# Interface mutations in a minibinder designed against a BadM/Rrf2 family transcriptional regulator

The target, a BadM/Rrf2 family transcriptional regulator, has the sequence: MQLNKFTDYALRLLMYVARPSDAPYTIAEIAKDLHVSQNHLVKVVHFMGKHKQEWIITIRGKGGGIRLNPEALNSNLGSIVRILQGDNQIVECNTPPCVLRSHCGLKGILDQALESFYQSLDQYTLGEVLQQSKSAPANSPIAFLQI

The starting binder, 94 residues long, has the sequence: QKKLSKEEIEYIVKTYKIQFFYKFVVEFYPKNPKVKKEFLKIRKKSKSFDELYREFLKLPGVSNQAKFIEEQLPKMAKKYEKWILKKYKEKLKQ

Folding the sequences together gives this model.
């Protein structure tokens, strides 16, 4: 199973901008460092800036860019992924109509599996994920915050 | 850029404070699996980091170390603020 491109790029964006910086990150530098299309990244940033201000802060003008909203670190990973995946269904039972759609046991089993996937992700915050990914460099006065 | 504003410094320090908290949590959990279950419950209820932090400190397995966490988190935030200001001064000299 693979996350859709939008979700993948959005998660990479969140992980990237969570890195400490004295200035906002530009879309161009994020796209360069993540090796992703700037056009796709613009779509992700537009979505989050409009609908998910609890995840990122967009700053317009000279010296502007993207910052993590610090409260995003408390967000459930499963909640983030659910929102980014949208209304994706594992099975389509209405187009074309399936004769079994009213009583389809297979759809019910697959929907439960999908919910279990999201519930497993709900055990982690974004902040926990970031800390599990890195060893601290020895020379920093804030060595425990090496991301 | 001339210098970082007070608001910019507060933003950066808050971001690192929350990341320090999660570094502590990740290192704490393997030794305290019952605390992880309770943490998940308070996280679902909490609307902000400040609320989550206060509720975390009340957890029975955490309360033994609460004084350490309450003392160290502000100190680490201050150390990090000084480090940011030093890096910013060096950047301005170039």
């Amino acid at each position: 199973m693979q996350l859709n491109k939008f979700t993948d790029y959005a998660l990479r964006l969140l992980m990237y901008v969570a890195r400490p910086s004295d200035a906002p990150y530009t879309i161009a530098e994020i796209a360069k460092d993540l090796h992703v299309s700037q056009n796709h990244l613009v779509k992700v940033v537009h979505f989050m800036g409009k609908h998910k201000q609890e995840w990122i802060i967009t700053i317009r003008g000279k010296g502007g860019g993207i910052r993590l909203n610090p409260e995003a670190l408390n967000s459930n990973l499963g909640s983030i992924v659910r929102i980014l995946q949208g209304d994706n269904q594992i099975v389509e039972c209405n187009t074309p109509p399936c004769v079994l759609r009213s009583h389809c046991g297979l759809k019910g089993i697959l929907d439960q599996a999908l919910e279990s996937f999201y519930q497993s992700l709900d055990q982690y915050t974004l902040g926990e994920v970031l800390q599990q990914s890195k060893s601290a460099p020895a020379n920093s006065p804030i060595a425990f915050l090496q991301i | 850029q001339k210098k970082l504003s007070k608001e910019e410094i507060e933003y950066i320090v808050k971001t690192y404070k929350i990341q320090f908290f999660y570094k502590f949590v990740v290192e704490f959990y393997p030794k305290n699996p019952k605390v992880k279950k309770e943490f998940l419950k308070i996280r679902k209820k909490s609307k902000s980091f400040d609320e989550l932090y206060r509720e975390f400190l009340k957890l029975p397995g955490v309360s033994n170390q609460a004084k350490f966490i309450e003392e160290q988190l502000p100190k680490m935030a201050k150390k990090y603020e000084k480090w940011i200001l030093k890096k910013y001064k060096e950047k301005l000299k170039q």

At the centre of the site, binder helix 1 lies across target Pro70, Leu73, Glu128 and Gln131, while binder helix 2 reaches target Asn76, Asp122, Gln123 and Thr125. The binder also meets two target loops, one carrying the acidic Asp22 and the other the hydrophobic Phe144 and Leu145. All structures and effects on binding are computed, not measured, and reflect how a structure prediction model judges the interface.

Each candidate is made from, and compared with, the incumbent, the best design so far. Residues belong to the binder unless assigned to the target.

## Candidate 1

Tyr22Gln, Tyr29Ser and Leu40Thr together are predicted to destabilize the complex greatly. Tyr22 rests against target Leu73, Thr125, Gly127 and Glu128 and hydrogen-bonds to target Asn74. Leu40 meets target Gln123, while Tyr29 only grazes target Glu128. The candidate cannot be placed reliably on the target; losing the broad ring at position 22 is a plausible cause, though not an isolated one.

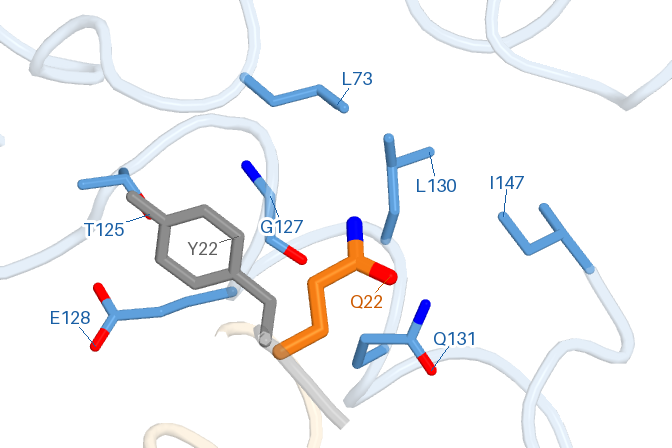
Tyr22Gln laid onto the incumbent's pose near target Leu73, Thr125 and Glu128, with the old side chain gray, the new one orange and target residues blue. These views use one predicted model apiece and draw its polar contacts as dashes; only those that persist from model to model count as bonds in the text.

## Candidate 2

With Phe20Met and Tyr22Asn, the design ranks far lower. Phe20 lies against target Phe144 and Leu145, and methionine preserves its hydrophobicity. Asparagine can hydrogen-bond but is probably too short to cover the surface beneath Tyr22. No dependable binding geometry emerges to test this reading.

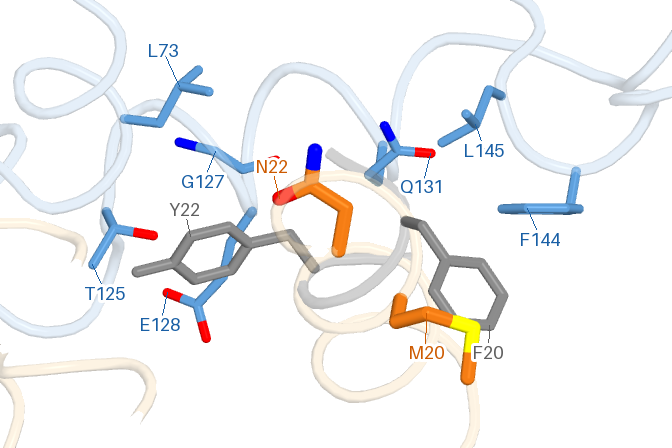
Tyr22Asn and Phe20Met overlaid on the incumbent's pose, with target Leu73, Glu128, Phe144 and Leu145.

## Candidate 3

Leu4Arg and Leu40Pro make the modelled interaction weaker. Leu4, in a loop, touches target Asp22, where arginine might seem suitable. However, proline at position 40 may distort helix 2 where it meets target Gln123. The new contacts are uncertain, and the two effects cannot be separated.

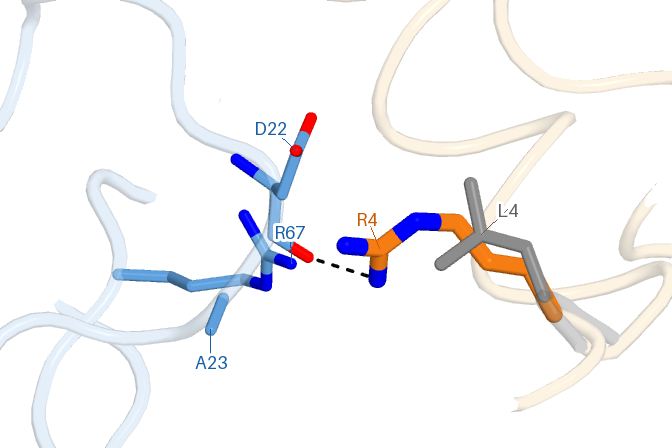
Leu4Arg beside target Asp22, Ala23 and Arg67.

## Candidate 4

The candidate carrying Phe49Asn, Leu52Phe and Lys91Arg is expected to be a much weaker binder. In helix 3, the Phe49 backbone hydrogen-bonds to target Glu71 and Leu52 brushes target Asn74; in helix 4, Lys91 forms a salt bridge with target Asp22. Both polar interactions could in principle survive, so the contacts do not explain why a reliable pose is lost.

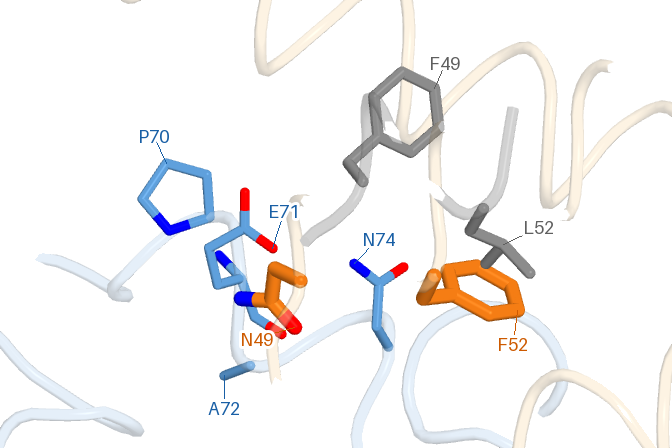
Phe49Asn and Leu52Phe superimposed on the incumbent's pose, near target Glu71 and Asn74.

## Candidate 5

Combining Ile18Tyr, Tyr22Ser and Arg43Ser ranks far lower. Ile18 sits against target Pro70 and Leu73. Arg43 hydrogen-bonds to the target's Asn76 and Asp122 backbone, lies along target Thr125 and pairs with target Glu128. The candidate's placement is unresolved, but two small serines probably cannot replace the long central side chains, and tyrosine may crowd position 18.

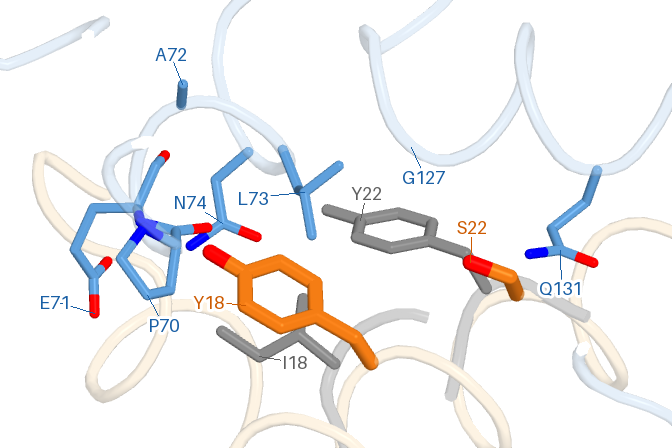
Tyr22Ser and Ile18Tyr laid onto the incumbent's pose, with target Pro70, Leu73 and Asn74.

## Candidate 6

Val26Tyr, Phe49Asn and Tyr80Leu are predicted to destabilize the complex. Val26 fits against target Glu128, Gln131 and Gln132, where a ring may be too bulky, whereas Tyr80 hardly reaches target Pro20. The model gives no trustworthy arrangement, and Phe49Asn, shared with candidate 4, is also a possible cause.

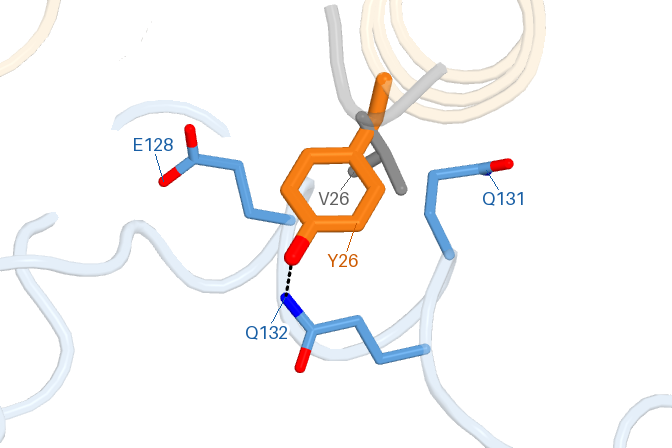
Val26Tyr beside target Glu128, Gln131 and Gln132.

## Candidate 7

Lys14Tyr and Phe20Ile are predicted to stabilize the complex, and both pass into a new incumbent. In helix 1, Tyr14 keeps the lysine's contact with target Pro70 but gives up its salt bridge to target Glu71. Ile20 makes no persistent contact in place of those with target Phe144 and Leu145. Aromatic rings often sit well against proline, but the contacts show only losses and leave the gain unexplained.

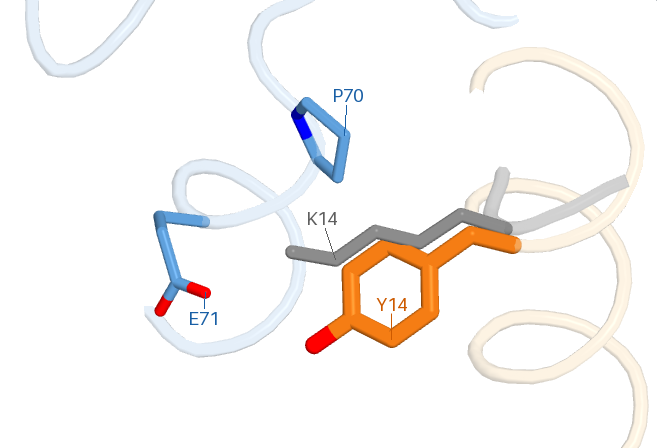
Lys14Tyr beside target Pro70 and Glu71.

## Candidate 8

Lys2Tyr, Tyr14Val and Tyr88Arg leave the modelled interaction essentially unchanged, so the incumbent stays. Position 2 has no lasting target contact either way, and Val14 still meets target Pro70, suggesting that a ring is unnecessary there. In helix 4, Arg88 exchanges packing against target Asp22 for a hydrogen bond to its backbone. Trp83 and Ile84 gain contacts with target Ser21 and Asp22, respectively, without net benefit.

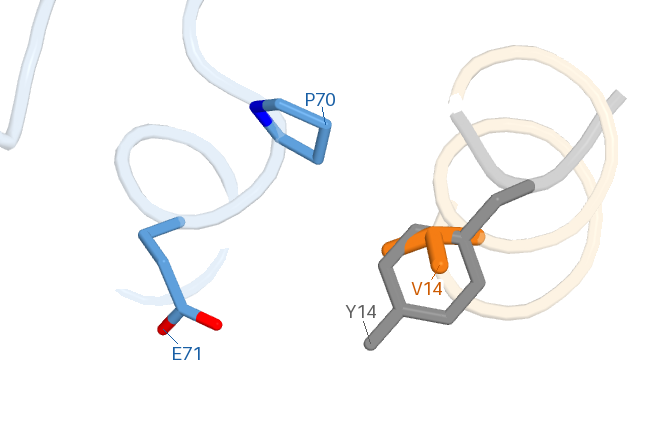
Tyr14Val near target Pro70 and Glu71.

## Candidate 9

With Met76Phe and Tyr88Ala, the modelled interaction gets much weaker. Both lie in helix 4, where the incumbent's Met76 has no consistent target partner and Tyr88 leans on target Asp22. Alanine may remove useful packing, or phenylalanine may disturb the binder's fold, but without a credible pose both remain conjecture.

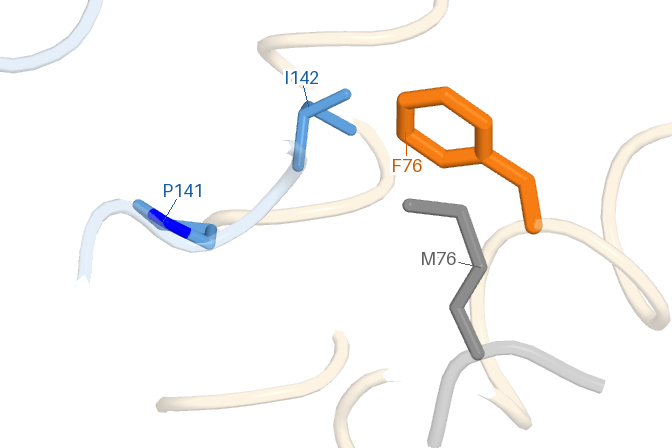
Met76Phe overlaid on the incumbent's pose, near target Pro141 and Ile142.

## Candidate 10

Tyr22His with Pro30Gln ranks lower. His22 stays against target Leu73, Thr125 and Gly127, and hydrogen-bonds to the target's Thr125 and Leu73 backbone. It loses the tyrosine's hydrogen bond to target Asn74 and its contact with target Glu128, while Val26 disengages from target Gln131 and Gln132. Position 30 has no stable contact before or after, so the likelier explanation is that a smaller ring fills this site less well.

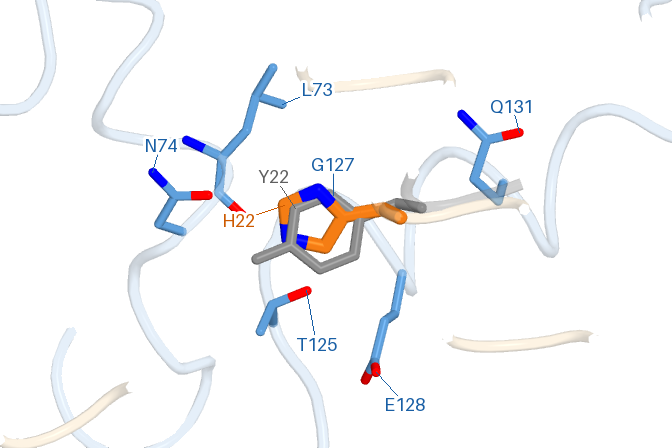
Tyr22His among target Leu73, Asn74, Thr125 and Glu128.

## Candidate 11

Ile18Val, Gln19His and Lys23Phe are expected to give a far weaker binder. Gln19 hydrogen-bonds to the backbone of target Ala18, touches target Leu73 and bonds through its own backbone to target Gln131, against which Lys23 also rests. The new arrangement is uncertain. Histidine may miss the glutamine's hydrogen-bond geometry, valine offers less surface to target Pro70 and Leu73, and phenylalanine may suit its polar neighbour poorly.

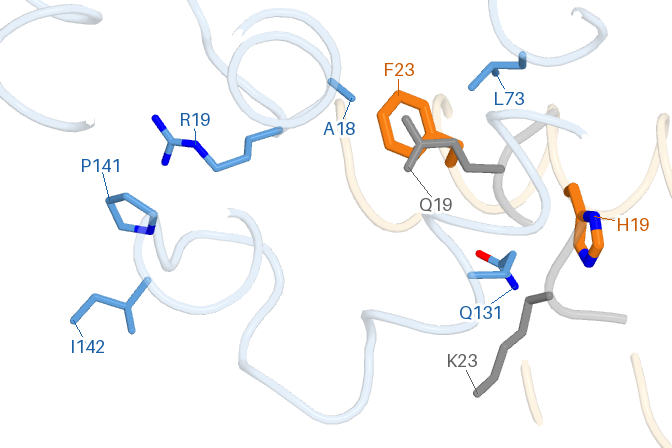
Gln19His and Lys23Phe with target Ala18, Leu73 and Gln131.

## Candidate 12

The design with Tyr29Ser and Trp83Phe ranks about level with the incumbent and is not retained. Ser29 loses the hydrogen bond and packing that the incumbent's Tyr29 makes with target Glu128, although Lys36 now forms a salt bridge there. In helix 4, Phe83 reaches target Phe144, whereas tryptophan has no steady partner. The gains and losses may cancel, or each may be small.

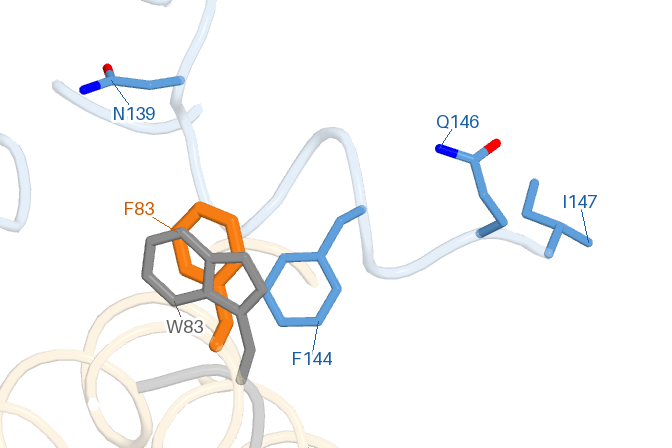
Trp83Phe near target Phe144, Gln146 and Ile147.

## Candidate 13

Lys23Met, Leu40Ala and Arg43Phe are predicted to destabilize the complex severely. No convincing pose remains. Phenylalanine cannot reproduce the arginine's hydrogen bonds or its salt bridge to target Glu128, and alanine has less reach toward target Gln123, though methionine could still meet target Gln131. As in candidate 5, losing Arg43 is a likely but unisolated contributor.

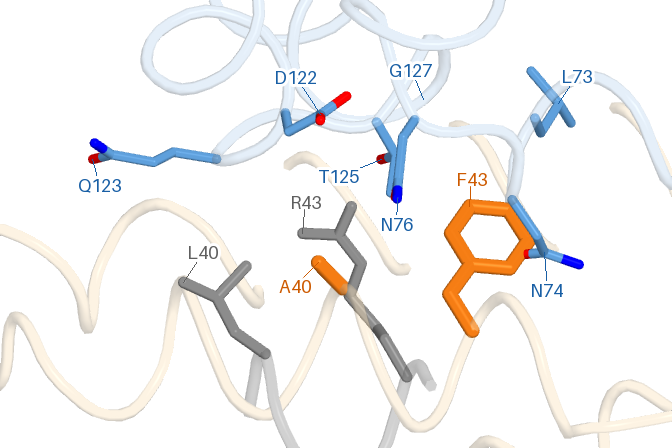
Arg43Phe and Leu40Ala laid onto the incumbent's pose, with target Asn76, Asp122, Gln123 and Thr125.

## Candidate 14

With Ile12Arg, Tyr14Lys and Trp83Phe, the modelled interaction gets much stronger, and this candidate becomes the incumbent. Ile12, in helix 1, only skims the target, whereas Arg12 lies against target Asp22, pairs with its charge and hydrogen-bonds to its backbone. It also approaches the positive target Arg67, a repulsion perhaps eased by a new salt bridge from Glu8 to that residue.

Lys14 restores the salt bridge to target Glu71, and Phe83 again meets target Phe144. Elsewhere, Phe49 gains contact with target Asn74 and Tyr11 loses its packing against target Leu68. Arg12 offers the most evident chemical explanation, but no variant tests it alone.

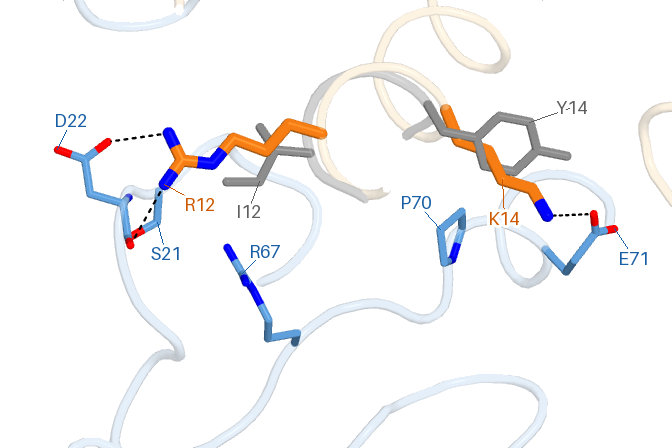
Ile12Arg and Tyr14Lys with target Asp22, Arg67, Pro70 and Glu71.

## Candidate 15

Tyr11Asn with Lys14Met ranks higher, and both mutations are carried forward. Tyr11 lies against target Arg67 and Pro70 and hydrogen-bonds to the backbone of target Leu68; Asn11 makes only glancing contact. Met14 keeps target Pro70 without the salt bridge, and Phe49 loses its contacts with target Glu71 and Asn74.

In exchange, Arg12 gains a hydrogen bond to the backbone of target Ser21 and packing against target Arg67, while Lys87 settles against target Asp22. The smaller residue at position 11 may let the binder sit closer to this loop.

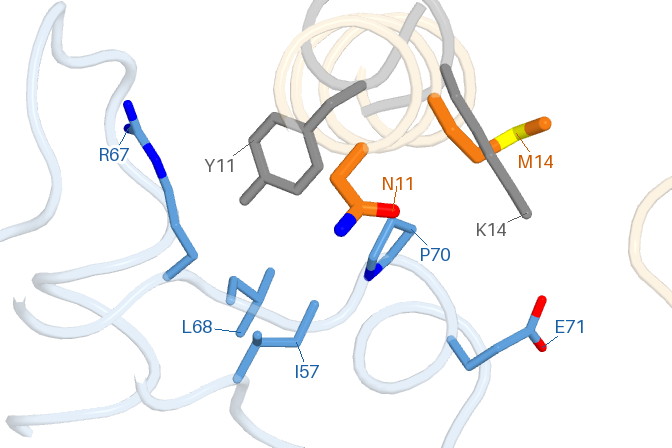
Tyr11Asn and Lys14Met with target Ile57, Arg67, Leu68 and Pro70.

## Candidate 16

Tyr16Leu and Arg43Lys are expected to yield a much weaker binder. Leu16 loses the tyrosine's contact with target Leu145. Lys43 still touches target Thr125 but lacks the salt bridge to target Glu128 and the hydrogen bonds to target Asn76 and the backbones of target Asp122 and Gln123. Arg12 also loses its salt bridge to target Asp22. Charge alone appears insufficient at position 43, where arginine's branched tip can engage several partners, although Tyr16Leu may share responsibility.

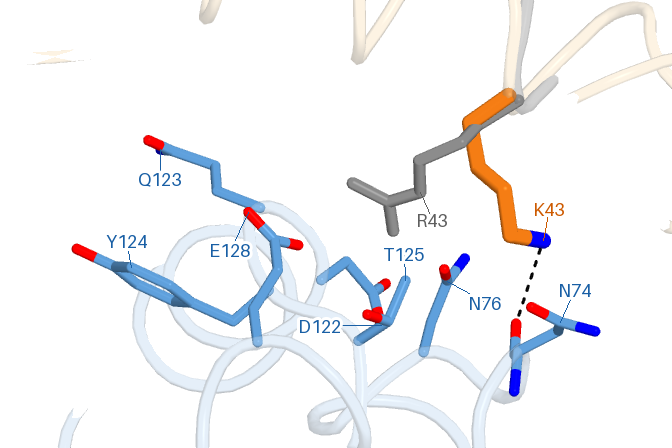
Arg43Lys among target Asn76, Asp122, Gln123, Thr125 and Glu128.

## Candidate 17

Introducing Gln19Glu and Phe83Leu makes the modelled interaction far weaker. Glutamate lacks the amide that donates a hydrogen bond to the backbone of target Ala18, and would put a charge beside target Leu73. Leucine removes the aromatic partner of target Phe144. Either could matter, and the bound geometry is too uncertain to decide.

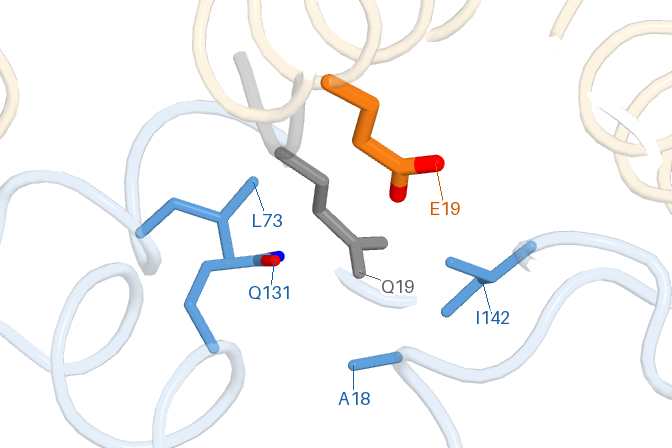
Gln19Glu superimposed on the incumbent's pose, near target Ala18, Leu73 and Gln131.

## The final design and the preferences of the site

Candidate 15 is the best overall and ranks far higher than the start, from which it differs by Tyr11Asn, Ile12Arg, Lys14Met, Phe20Ile and Trp83Phe. Its interface is predicted with confidence.

Its sequence is: QKKLSKEEIENRVMTYKIQIFYKFVVEFYPKNPKVKKEFLKIRKKSKSFDELYREFLKLPGVSNQAKFIEEQLPKMAKKYEKFILKKYKEKLKQ

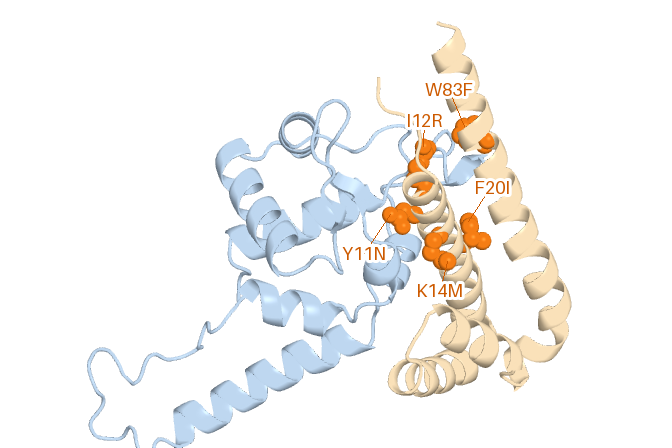
The whole final complex, with the target pale blue, the binder pale orange and side chains that differ from the start as orange spheres.

At the centre, the predictions favor tyrosine at position 22, spanning target Leu73, Asn74 and Glu128, and arginine at 43, linking target Asn76, Glu128 and the backbone around target Asp122. Beside them they favor Gln19 as a hydrogen-bond donor and aliphatic packing from Ile18, Val26 and Leu40.

Around the edges, the predictions favor positive side chains facing target Asp22 (Arg12, Lys87 and Lys91), Glu8 opposite target Arg67, and the aromatic Phe83 and Tyr16 against target Phe144 and Leu145. Position 14 appears to accept varied side chains that cover target Pro70, with or without a salt bridge, and positions 11 and 20 need not be aromatic.

The predictions argue against shrinking Tyr22, replacing Arg43 even with lysine, exchanging Gln19 for histidine or glutamate, introducing asparagine at 49, and placing proline at 40. Because every candidate combines mutations, each of these preferences is an inference from grouped changes.